# Sequential Mutation of an Antibody Fv against a DUF222 Domain-Containing Protein

The target is the DUF222 domain-containing protein of Mycobacterium marseillense.

Target sequence: MSTTAQKPEPIGVDDDLGQLDEQVAALKALARLDDVPEGRAYDFGIRWGAALAGRFRRLVHYSCLGVLGEADGRRFQSLCDDLRSVSELIERFDLARPRFTDTPSHPTLR

Starting antibody, VH and VL: VH: EVQLQESGPSLVKPSQTLSLTCSVTGDFVNRRRSSWIRKFPGNKLEYMGYIGIDGDTYYHPSLKSRISITRDTSKNQYYLQLNSVTTEDTATYYCARHRKGYWGQGTSVTVSS VL: DIVLTQSPATLSVTPGDSVSLSCRASQSVGRLLHWYQQKSHESPRLLIKYASESVSGIPSRFSGSGSGTDFTLSINSVETEDFGMYFCQQSQQEIYTFGGGTKLEIK

Here is the predicted structure of the unmutated complex.
């Protein structure tokens, strides 16, 4: 069996995990308000989407490649559980949905 | 006040592509998820798909090979393209932000020779 | 794919009756289940969101209950304007689905 795929060296994992934890906490805080101004909800949605497209997507990729250390892997799974726990809020605010599996952006040609 | 309005042909021939436009006024098209929903004869609804605020698209599995939902933020519009239509695609097509209570009036599309 | 099964397919009632419409999901959708009404010649209208939350402008005779896989839309004292189609819709998965609908008609 020949596997020649290059595995990316994990970088910025601690910062990515921390920033995503803060985004989940901010979502919960936003949801506690009786009235959320549309501009504030929109601005949050943009930050949320950017964090998922960059930081979370990168972490999912590292997890799929098996390059996260044991401690980072546990923090990542805890983050995934937190993201699942806020599914109703994600729908309420029309937020970008987290993708928990690595989906290739570019097909690998044979 | 947010308003959605469908536009496009009312008659399309089998094997052609159905193209519909939804014009949004009163809000930005990319501020919320933007959906296409259709109603068949016999009063069955199908959620065809949506485009999210991040531009990602989510399509009904039965349509995935034939459907495209896109948007143009400069025109404040989003679009449905459904390829290779058959008479089974005859329906009333709605653009919607359905959980916000905003629906277009619907546009009737007949697929016929 | 989450299949939503609505029953009964048709419900014939006299105005003033109280009725319940059922929606059963093929797998848990939590509380991410919504109810819509569509009268003849109108676009669908959201009645109940997130299983049981009221919607502004909807008469209080409409209420929803349930979670997981079994959901109910209740109409207390049906009025003549309530006749039409009723659909449930789930938003748990990336791809939303509708139930097959219940037709509420005058007896």
């Amino acid at each position: 069996m020949s596997t020649t795929a290059q595995k990316p060296e994990p970088i910025g994992v601690d910062d990515d995990l921390g920033q995503l934890d803060e985004q989940v906490a901010a979502l919960k805080a936003l949801a506690r308000l009786d009235d959320v101004p549309e501009g504030r909800a929109y601005d949050f949605g943009i930050r949320w989407g950017a964090a998922l497209a960059g930081r979370f997507r990168r972490l999912v990729h590292y997890s799929c490649l098996g390059v996260l250390g044991e401690a980072d892997g546990r923090r990542f799974q805890s983050l995934c559980d937190d993201l699942r726990s806020v599914s109703e809020l994600i729908e309420r605010f029309d937020l970008a949905r987290p993708r928990f599996t690595d989906t290739p952006s570019h097909p690998t040609l044979r | 006040e947010v308003q959605l309005q469908e536009s496009g042909p009312s008659l399309v021939k089998p094997s052609q592509t159905l193209s519909l436009t939804c014009s949004v006024t009163g809000d930005f098209v990319n501020r919320r998820r933007s959906s296409w929903i259709r109603k068949f004869p016999g009063n069955k609804l199908e959620y065809m798909g949506y485009i999210g605020i991040d531009g990602d698209t989510y399509y009904h599995p039965s349509l995935k090979s034939r459907i495209s939902i896109t948007r143009d933020t400069s025109k404040n519009q989003y679009y449905l393209q459904l390829n290779s239509v058959t008479t089974e695609d005859t329906a009333t097509y709605y653009c919607a932000r359905h959980r916000k209570g905003y629906w277009g009036q619907g546009t009737s599309v007949t697929v016929s020779s | 794919d989450i299949v939503l099964t609505q029953s009964p397919a048709t419900l014939s009632v006299t105005p003033g009756d109280s009725v319940s419409l059922s929606c059963r999901a093929s797998q848990s959708v939590g509380r991410l289940l919504h109810w819509y009404q569509q009268k003849s010649h109108e676009s669908p209208r959201l009645l109940i969101k997130y299983a049981s939350e009221s919607v502004s402008g909807i008469p209080s005779r409409f209420s929803g209950s349930g979670s997981g896989t079994d959901f109910t839309l209740s109409i207390n004292s049906v009025e003549t304007e309530d006749f039409g189609m009723y659909f449930c819709q789930q938003s748990q998965q990336e791809i939303y689905t509708f139930g097959g609908g219940t037709k509420l008609e005058i007896k």

Every structure and every effect on binding described here is a computed prediction, not a measurement. Residues are numbered sequentially along each chain.

1. The first variant carries VH R31Y, in CDR-H1. The starting antibody has no reliably modelled placement on the target, so no contacts can be assigned to R31. VH R31Y on the target: a probable improvement, and a large one. In the predicted complex, VH Y31 lies against target E38 and Y42. A plausible reason is that an aromatic ring suits the side chain of Y42 better than a charged, flexible arginine. The mutation is kept, and this variant becomes the parent.

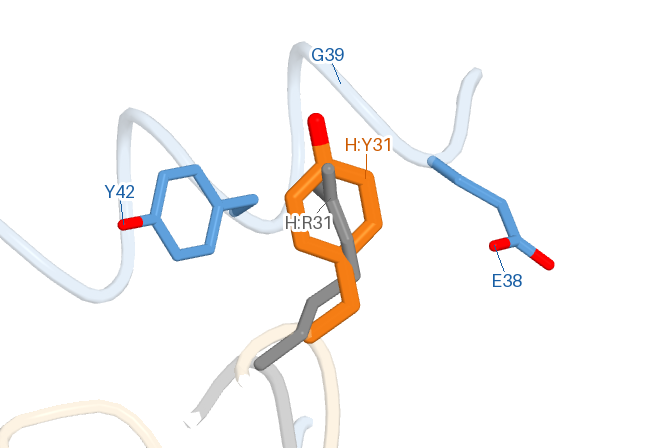
Close-up of VH R31Y with target residues E38, G39 and Y42; the old side chain is gray, the new one orange and the target's residues blue. Only one of the repeated predictions is pictured each time, with dashes for its possible hydrogen bonds; a bond that most other predictions lack is treated as absent in the text.

2. Two VL mutations are combined, L32R in CDR-L1 and Y50R in CDR-L2. In the parent, L32 rests on target E88, while Y50 covers E88 and R92 and its side chain hydrogen-bonds to the backbone of R92. The effect of VL L32R/Y50R on binding is predicted to be strongly detrimental. The modelled antibody no longer settles on the target, so neither arginine has a dependable contact. One likely factor is charge, since R50 would bring a second positive group towards target R92, but the pair cannot be separated. The parent is unchanged.

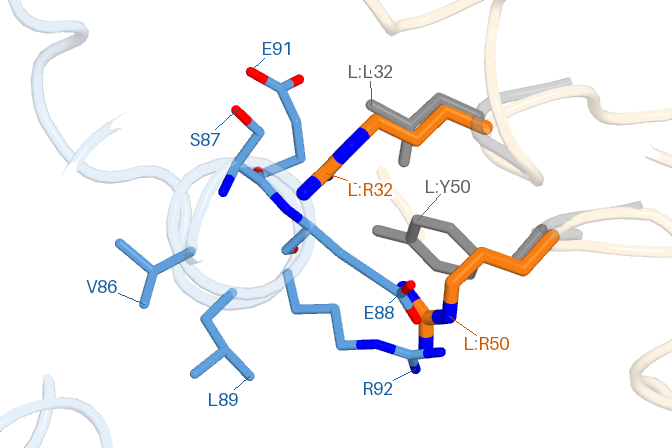
Close-up of VL L32R/Y50R, laid onto the earlier design's pose, with target residues including E88, E91 and R92.

3. VH Y31H returns to the CDR-H1 position, where Y31 contacts target E38 and Y42. In comparison to the parent, the binder carrying VH Y31H shows a predicted loss of affinity for the target. The histidine hydrogen-bonds to E38 and still lies against Y42. The new polar contact apparently does not repay the loss of tyrosine's larger ring. Y31 stays in the parent.

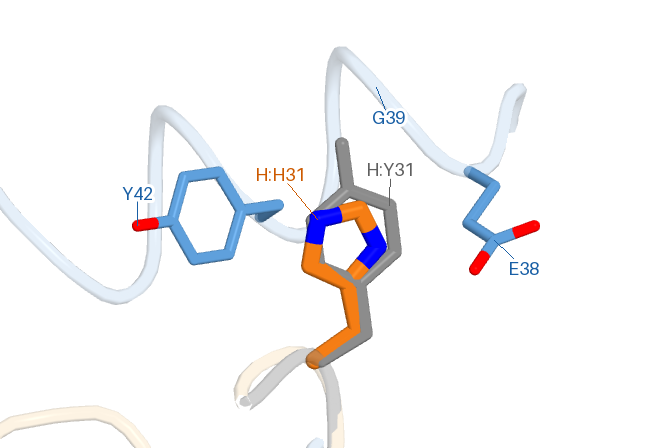
Close-up of VH Y31H with target residues E38, G39 and Y42.

4. Three VH mutations are made together: Y31V and R33S in CDR-H1, and Y58T in CDR-H2. Y31 contacts E38 and Y42. R33 forms a salt bridge with target E91, lies against D94, hydrogen-bonds to D94 through its own backbone and to the backbone of L95 through its side chain, and sits near the like-charged R97. Y58 only grazes A96, R97 and R99. Predicted binding by the Y31V/R33S/Y58T variant trails that of the parent by a wide margin, and the model gives no dependable interface. Serine has no charge with which to replace the salt bridge to E91, which may contribute, although the three mutations are not resolved individually. None is carried forward.

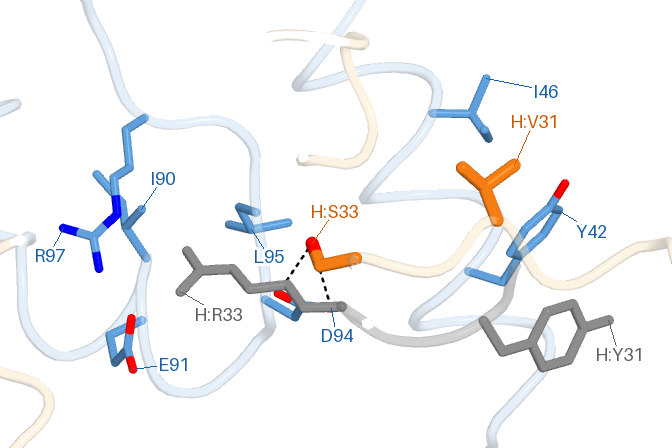
Close-up of VH Y31V and R33S with target residues including Y42, E91, D94, L95 and R97.

5. VL Y96L alters CDR-L3, where Y96 hydrogen-bonds to target E91. Relative to the parent, VL Y96L is predicted to make the antibody a poorer binder of the target. The leucine merely brushes R97. Its side chain is nonpolar and cannot hydrogen-bond to E91, which probably accounts for at least part of the loss. Y96 is retained.

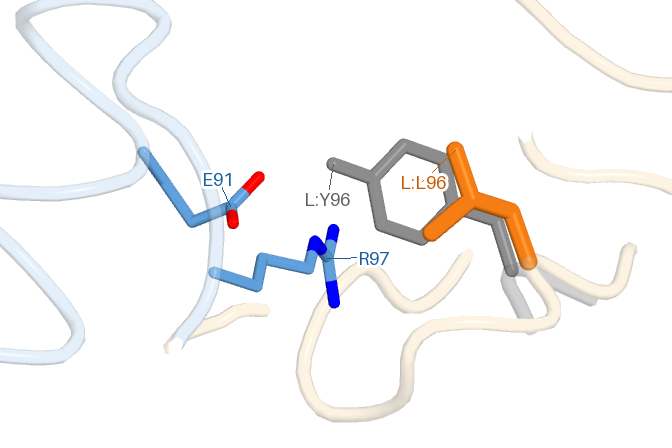
Close-up of VL Y96L with target residues E91 and R97.

6. VH Y31R in CDR-H1 is paired with VL Q93E in CDR-L3. Y31 contacts E38 and Y42, and the backbone of Q93 hydrogen-bonds to target R97. When VH Y31R and VL Q93E are put into the binder, predicted affinity for the target falls. R31 keeps Y42 but not E38, and E93 has only a slight contact with R97. VL S91 gains contact with E91, whereas VH N30 loses its hydrogen bond to Y42 and VH R99 its salt bridge with D94. Arginine probably makes a less suitable partner for Y42 than tyrosine, but the share due to Q93E is unknown. The parent stands.

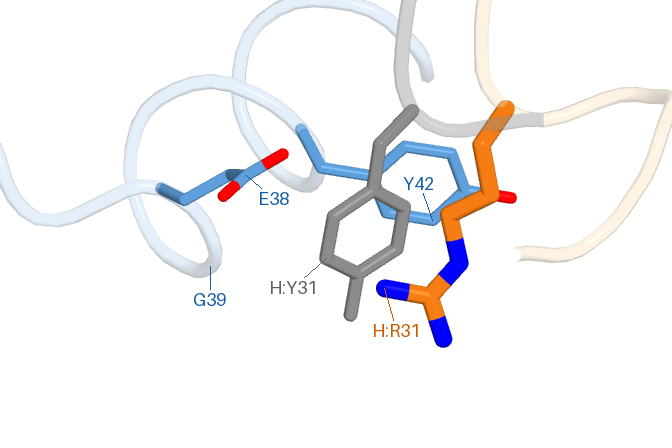
Close-up of VH Y31R with target residues E38, G39 and Y42.

7. This variant joins VH Y31V and Y58M with VL Y50A. The parent's VH Y31 contacts E38 and Y42, VH Y58 lightly touches A96, R97 and R99, and VL Y50 covers E88 and R92 while bonding to the R92 backbone. VH Y31V/Y58M with VL Y50A on the target: a probable impairment, and a large one. No contact can be assigned with confidence in the resulting model. Two aromatic side chains that contact the target give way to small aliphatic ones, a likely loss of contact surface, though the contributions remain entangled. All three tyrosines stay.

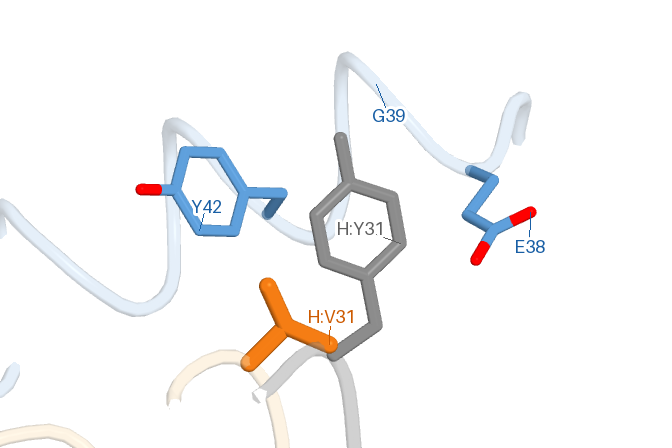
Close-up of VH Y31V with target residues E38, G39 and Y42.

8. VH Y50F in CDR-H2 is combined with VL L32K and Y50F. VH Y50 has a marginal contact with R97. VL L32 rests on E88, and VL Y50 contacts E88 and R92 and hydrogen-bonds to the backbone of R92. The effect of this triple mutation on binding is predicted to be severely detrimental, with the antibody's placement again lost. Phenylalanine at VL 50 keeps the ring but lacks the hydroxyl group, so the bond to R92 cannot be preserved; this may matter, but L32K and VH Y50F are equally open to suspicion. The parent is not replaced.

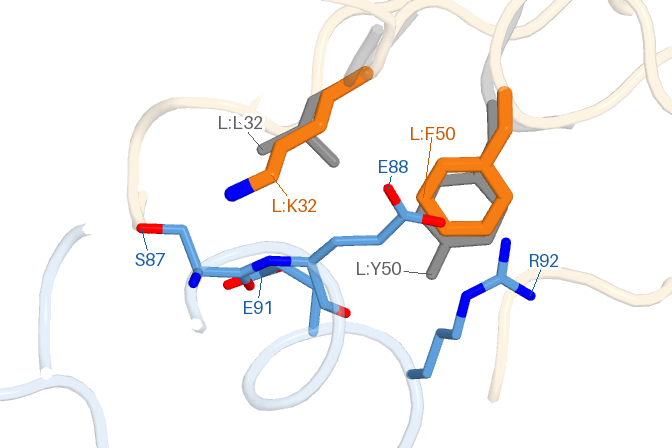
Close-up of VL L32K/Y50F, laid onto the earlier design's pose, with target residues S87, E88, E91 and R92.

9. Three VH mutations follow: N30T and Y31F in CDR-H1, and Y58E in CDR-H2. N30 hydrogen-bonds to Y42, Y31 contacts E38 and Y42, and Y58 makes light contact with A96, R97 and R99. In comparison to the parent, the binder carrying N30T/Y31F/Y58E shows a large predicted loss of affinity for the target. The model finds no trustworthy arrangement, so the new side chains cannot be compared with the old ones contact by contact. The cause is unresolved among the three, and none is carried forward.

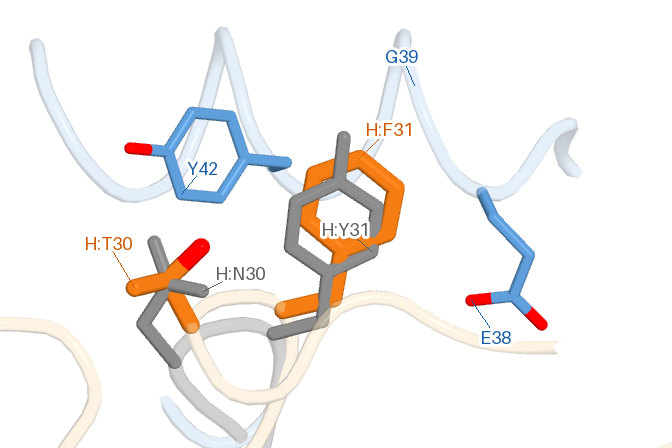
Close-up of VH N30T/Y31F with target residues E38, G39 and Y42.

10. VL Y50L is tested alone in CDR-L2, where Y50 contacts E88 and R92 and hydrogen-bonds to the backbone of R92. Predicted binding by the Y50L variant trails that of the parent. The leucine retains only faint contact with E88 and R92. VL R31 now lies against E88 and VL S91 hydrogen-bonds to E91, but the backbone hydrogen bond from VL Q93 to R97 disappears. Leucine has neither an aromatic ring nor a hydroxyl group, which probably explains the weaker local contact. Y50 is kept.

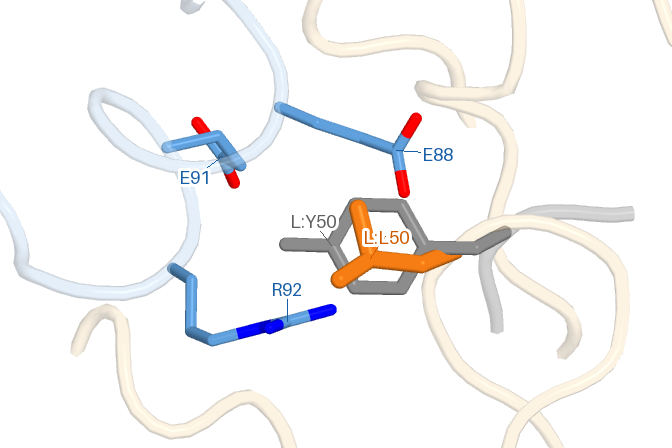
Close-up of VL Y50L with target residues E88, E91 and R92.

11. VH D54N and Y58E are introduced together in CDR-H2. D54 barely reaches G49 and A96, and Y58 only skims A96, R97 and R99. Relative to the parent, VH D54N/Y58E is predicted to make the antibody a better binder of the target. N54 hydrogen-bonds to the backbone of I46, and E58 forms a salt bridge with R99. The pose shifts: VL Y50 moves from E88 onto E91 and hydrogen-bonds to it, as does VL S91, while VH R33 gives up its salt bridge with E91 and its bond to the L95 backbone. The opposite charges of E58 and R99 offer a likely reason, though the two mutations are not separated. Both are kept in the new parent.

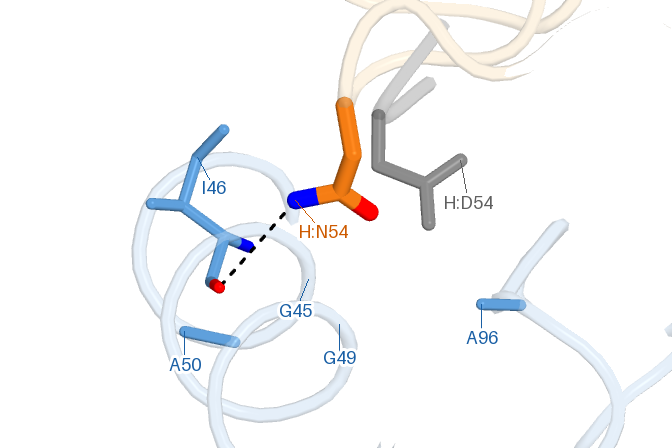
Close-up of VH D54N with target residues including I46, G49 and A96.

12. VL R31E in CDR-L1 is joined to VL Y50R in CDR-L2. R31 forms a salt bridge with E88 despite lying near R92, and Y50 hydrogen-bonds to E91 and covers E91 and R92. When VL R31E/Y50R is put into the binder, predicted affinity for the target falls sharply. E31 has only a weak contact with the like-charged E88, and R50 faces the like-charged R92. VL Q93 regains a backbone hydrogen bond to R97, but salt bridges from VH R33 to D94 and from VL E53 to R92 are lost, as is the bond from VH N54 to I46. Placing like charges together at both positions is the probable fault. The parent remains.

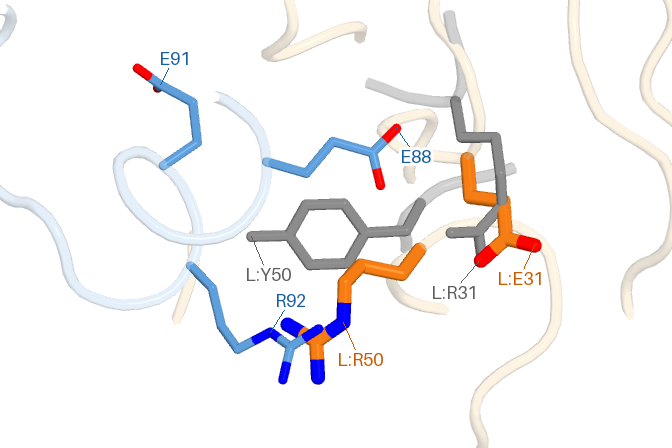
Close-up of VL R31E/Y50R with target residues E88, E91 and R92.

13. VH E58D in CDR-H2 is combined with VL E53I in CDR-L2 and VL Y96R in CDR-L3. E58 pairs with R99, E53 pairs with R92, and Y96 lightly touches E91 and R97. VH E58D with VL E53I/Y96R on the target: a probable impairment, and a large one. D58 has no lasting contact, I53 only grazes R92, and R96 forms a salt bridge with E91 but lies near the like-charged R97. VH R99 gains a salt bridge with E38, while VH N54 loses I46. Uncharged isoleucine cannot replace E53's salt bridge, and aspartate's shorter side chain may fail to reach R99. No single mutation can be blamed, and all three are dropped.

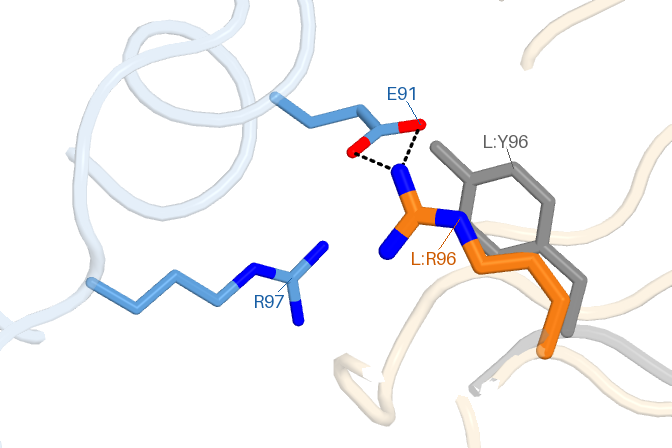
Close-up of VL Y96R with target residues E91 and R97.

14. VH Y31M in CDR-H1 accompanies VL L32A in CDR-L1. Y31 contacts E38 and Y42, and L32 rests on E88 and E91. The effect of VH Y31M with VL L32A on binding is predicted to be detrimental. M31 keeps only Y42, and A32 has no stable contact. The pose shifts, returning VH R33 from D94 to E91 and the L95 backbone and giving VL E94 a backbone hydrogen bond to R97, but VH N54 loses I46 and VL Y50 its hydrogen bond to E91. Alanine's small side chain probably leaves the L32 contact unfilled; the effect of Y31M is not isolated. The parent is retained.

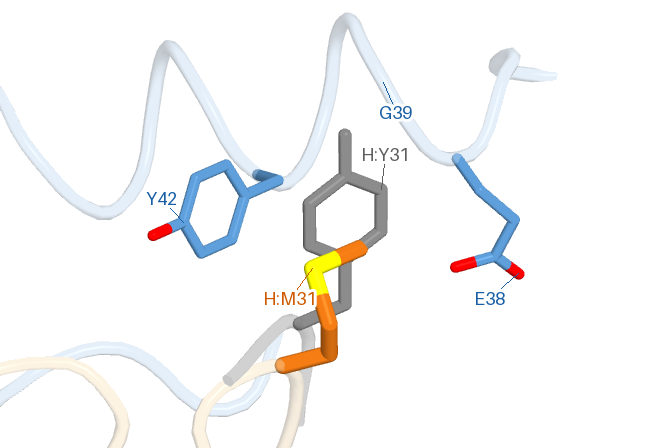
Close-up of VH Y31M with target residues E38, G39 and Y42.

15. VH N54D in CDR-H2 is paired with VL Q93D in CDR-L3. N54 hydrogen-bonds to the I46 backbone, and Q93 scarcely touches R97. In comparison to the parent, the binder carrying VH N54D and VL Q93D shows a predicted loss of affinity for the target. D54 has only a slight contact with I46, and D93 touches R97 as lightly as Q93 did. The lost hydrogen bond is the clearest local change and may contribute, though Q93D cannot be excluded. N54 and Q93 stay.

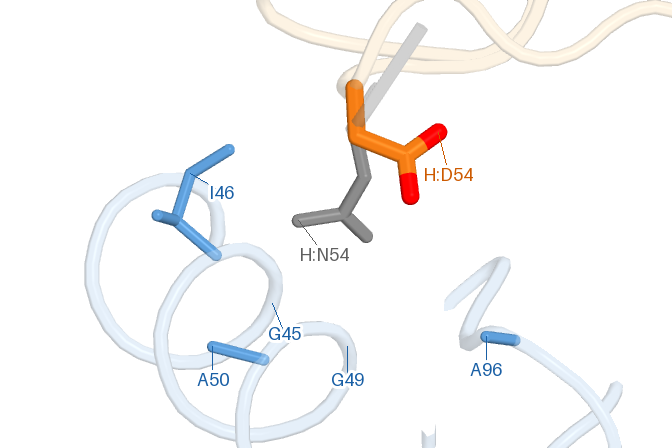
Close-up of VH N54D with target residues including I46, G49 and A96.

16. VH D56E in CDR-H2 and K100Y in CDR-H3 are combined with VL Q92E in CDR-L3. D56 has no stable contact, K100 forms a salt bridge with E38, and the backbone of Q92 hydrogen-bonds to R97. Predicted binding by this variant surpasses that of the parent. E56 lies against A96, Y100 has no stable contact, and E92 keeps the backbone bond to R97. VH R33 exchanges its salt bridge with D94 for one with E91 and bonds again to the L95 backbone, VH I53 reaches D94, and VL Y50 leaves E91. E56's longer side chain may help it reach A96, but the contacts do not show which mutation drives the gain, nor why losing K100's salt bridge is tolerated. All three are kept.

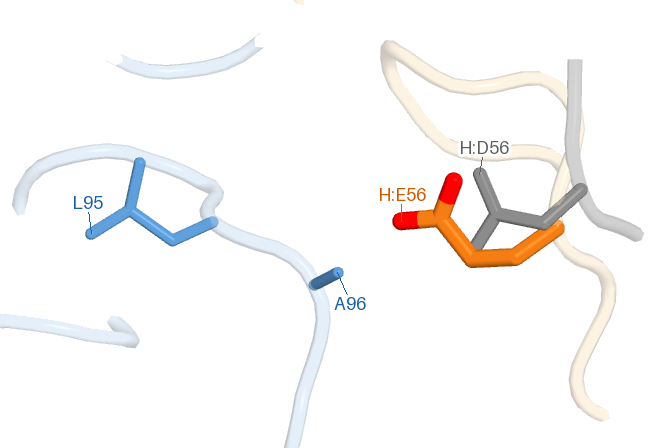
Close-up of VH D56E with target residues L95 and A96.

This last variant is the overall best, with a large predicted improvement over the starting antibody. It carries VH R31Y/D54N/D56E/Y58E/K100Y and VL Q92E.

Final antibody, VH and VL: VH: EVQLQESGPSLVKPSQTLSLTCSVTGDFVNYRRSSWIRKFPGNKLEYMGYIGINGETEYHPSLKSRISITRDTSKNQYYLQLNSVTTEDTATYYCARHRYGYWGQGTSVTVSS VL: DIVLTQSPATLSVTPGDSVSLSCRASQSVGRLLHWYQQKSHESPRLLIKYASESVSGIPSRFSGSGSGTDFTLSINSVETEDFGMYFCQQSEQEIYTFGGGTKLEIK

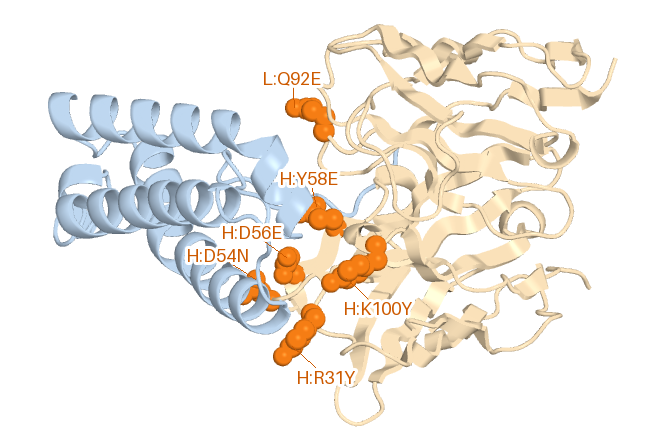
The whole final complex, with the target pale blue, the binder pale orange and the side chains that differ from the start shown as orange spheres.

On the VH side, the predictions favor tyrosine at position 31, against target E38 and Y42. Histidine alone is predicted to be worse there, and arginine, methionine, valine and phenylalanine all appear in losing combinations. R33 is best left as a long, positive side chain between E91, D94 and the L95 backbone, although its only replacement was tested with two others. Asparagine at 54 suits the I46 backbone, and glutamate at 58 suits R99. The evidence for both comes from combinations, and Y58E also occurs in a losing one.

On the VL side, the target appears to want tyrosine at 50, beside E88 and R92. Leucine alone is predicted to be worse, and arginine, alanine and phenylalanine fail in company. Tyrosine also suits position 96, near E91, where leucine alone is unfavorable. A leucine at 32 is the safest choice, since arginine, lysine and alanine all occur in losing variants. R31 and E53 are worth keeping for their salt bridges with E88 and R92.

The wider lesson is to match charge locally. This surface sets acidic E88 and E91 close to basic R92 and R97, so a charge that suits one residue may repel its neighbor. The predictions favor aromatic side chains at the central contacts and charged ones where an opposite partner is within reach, and they advise against adding positive charge beside R92 or trimming the side chains that fill the interface.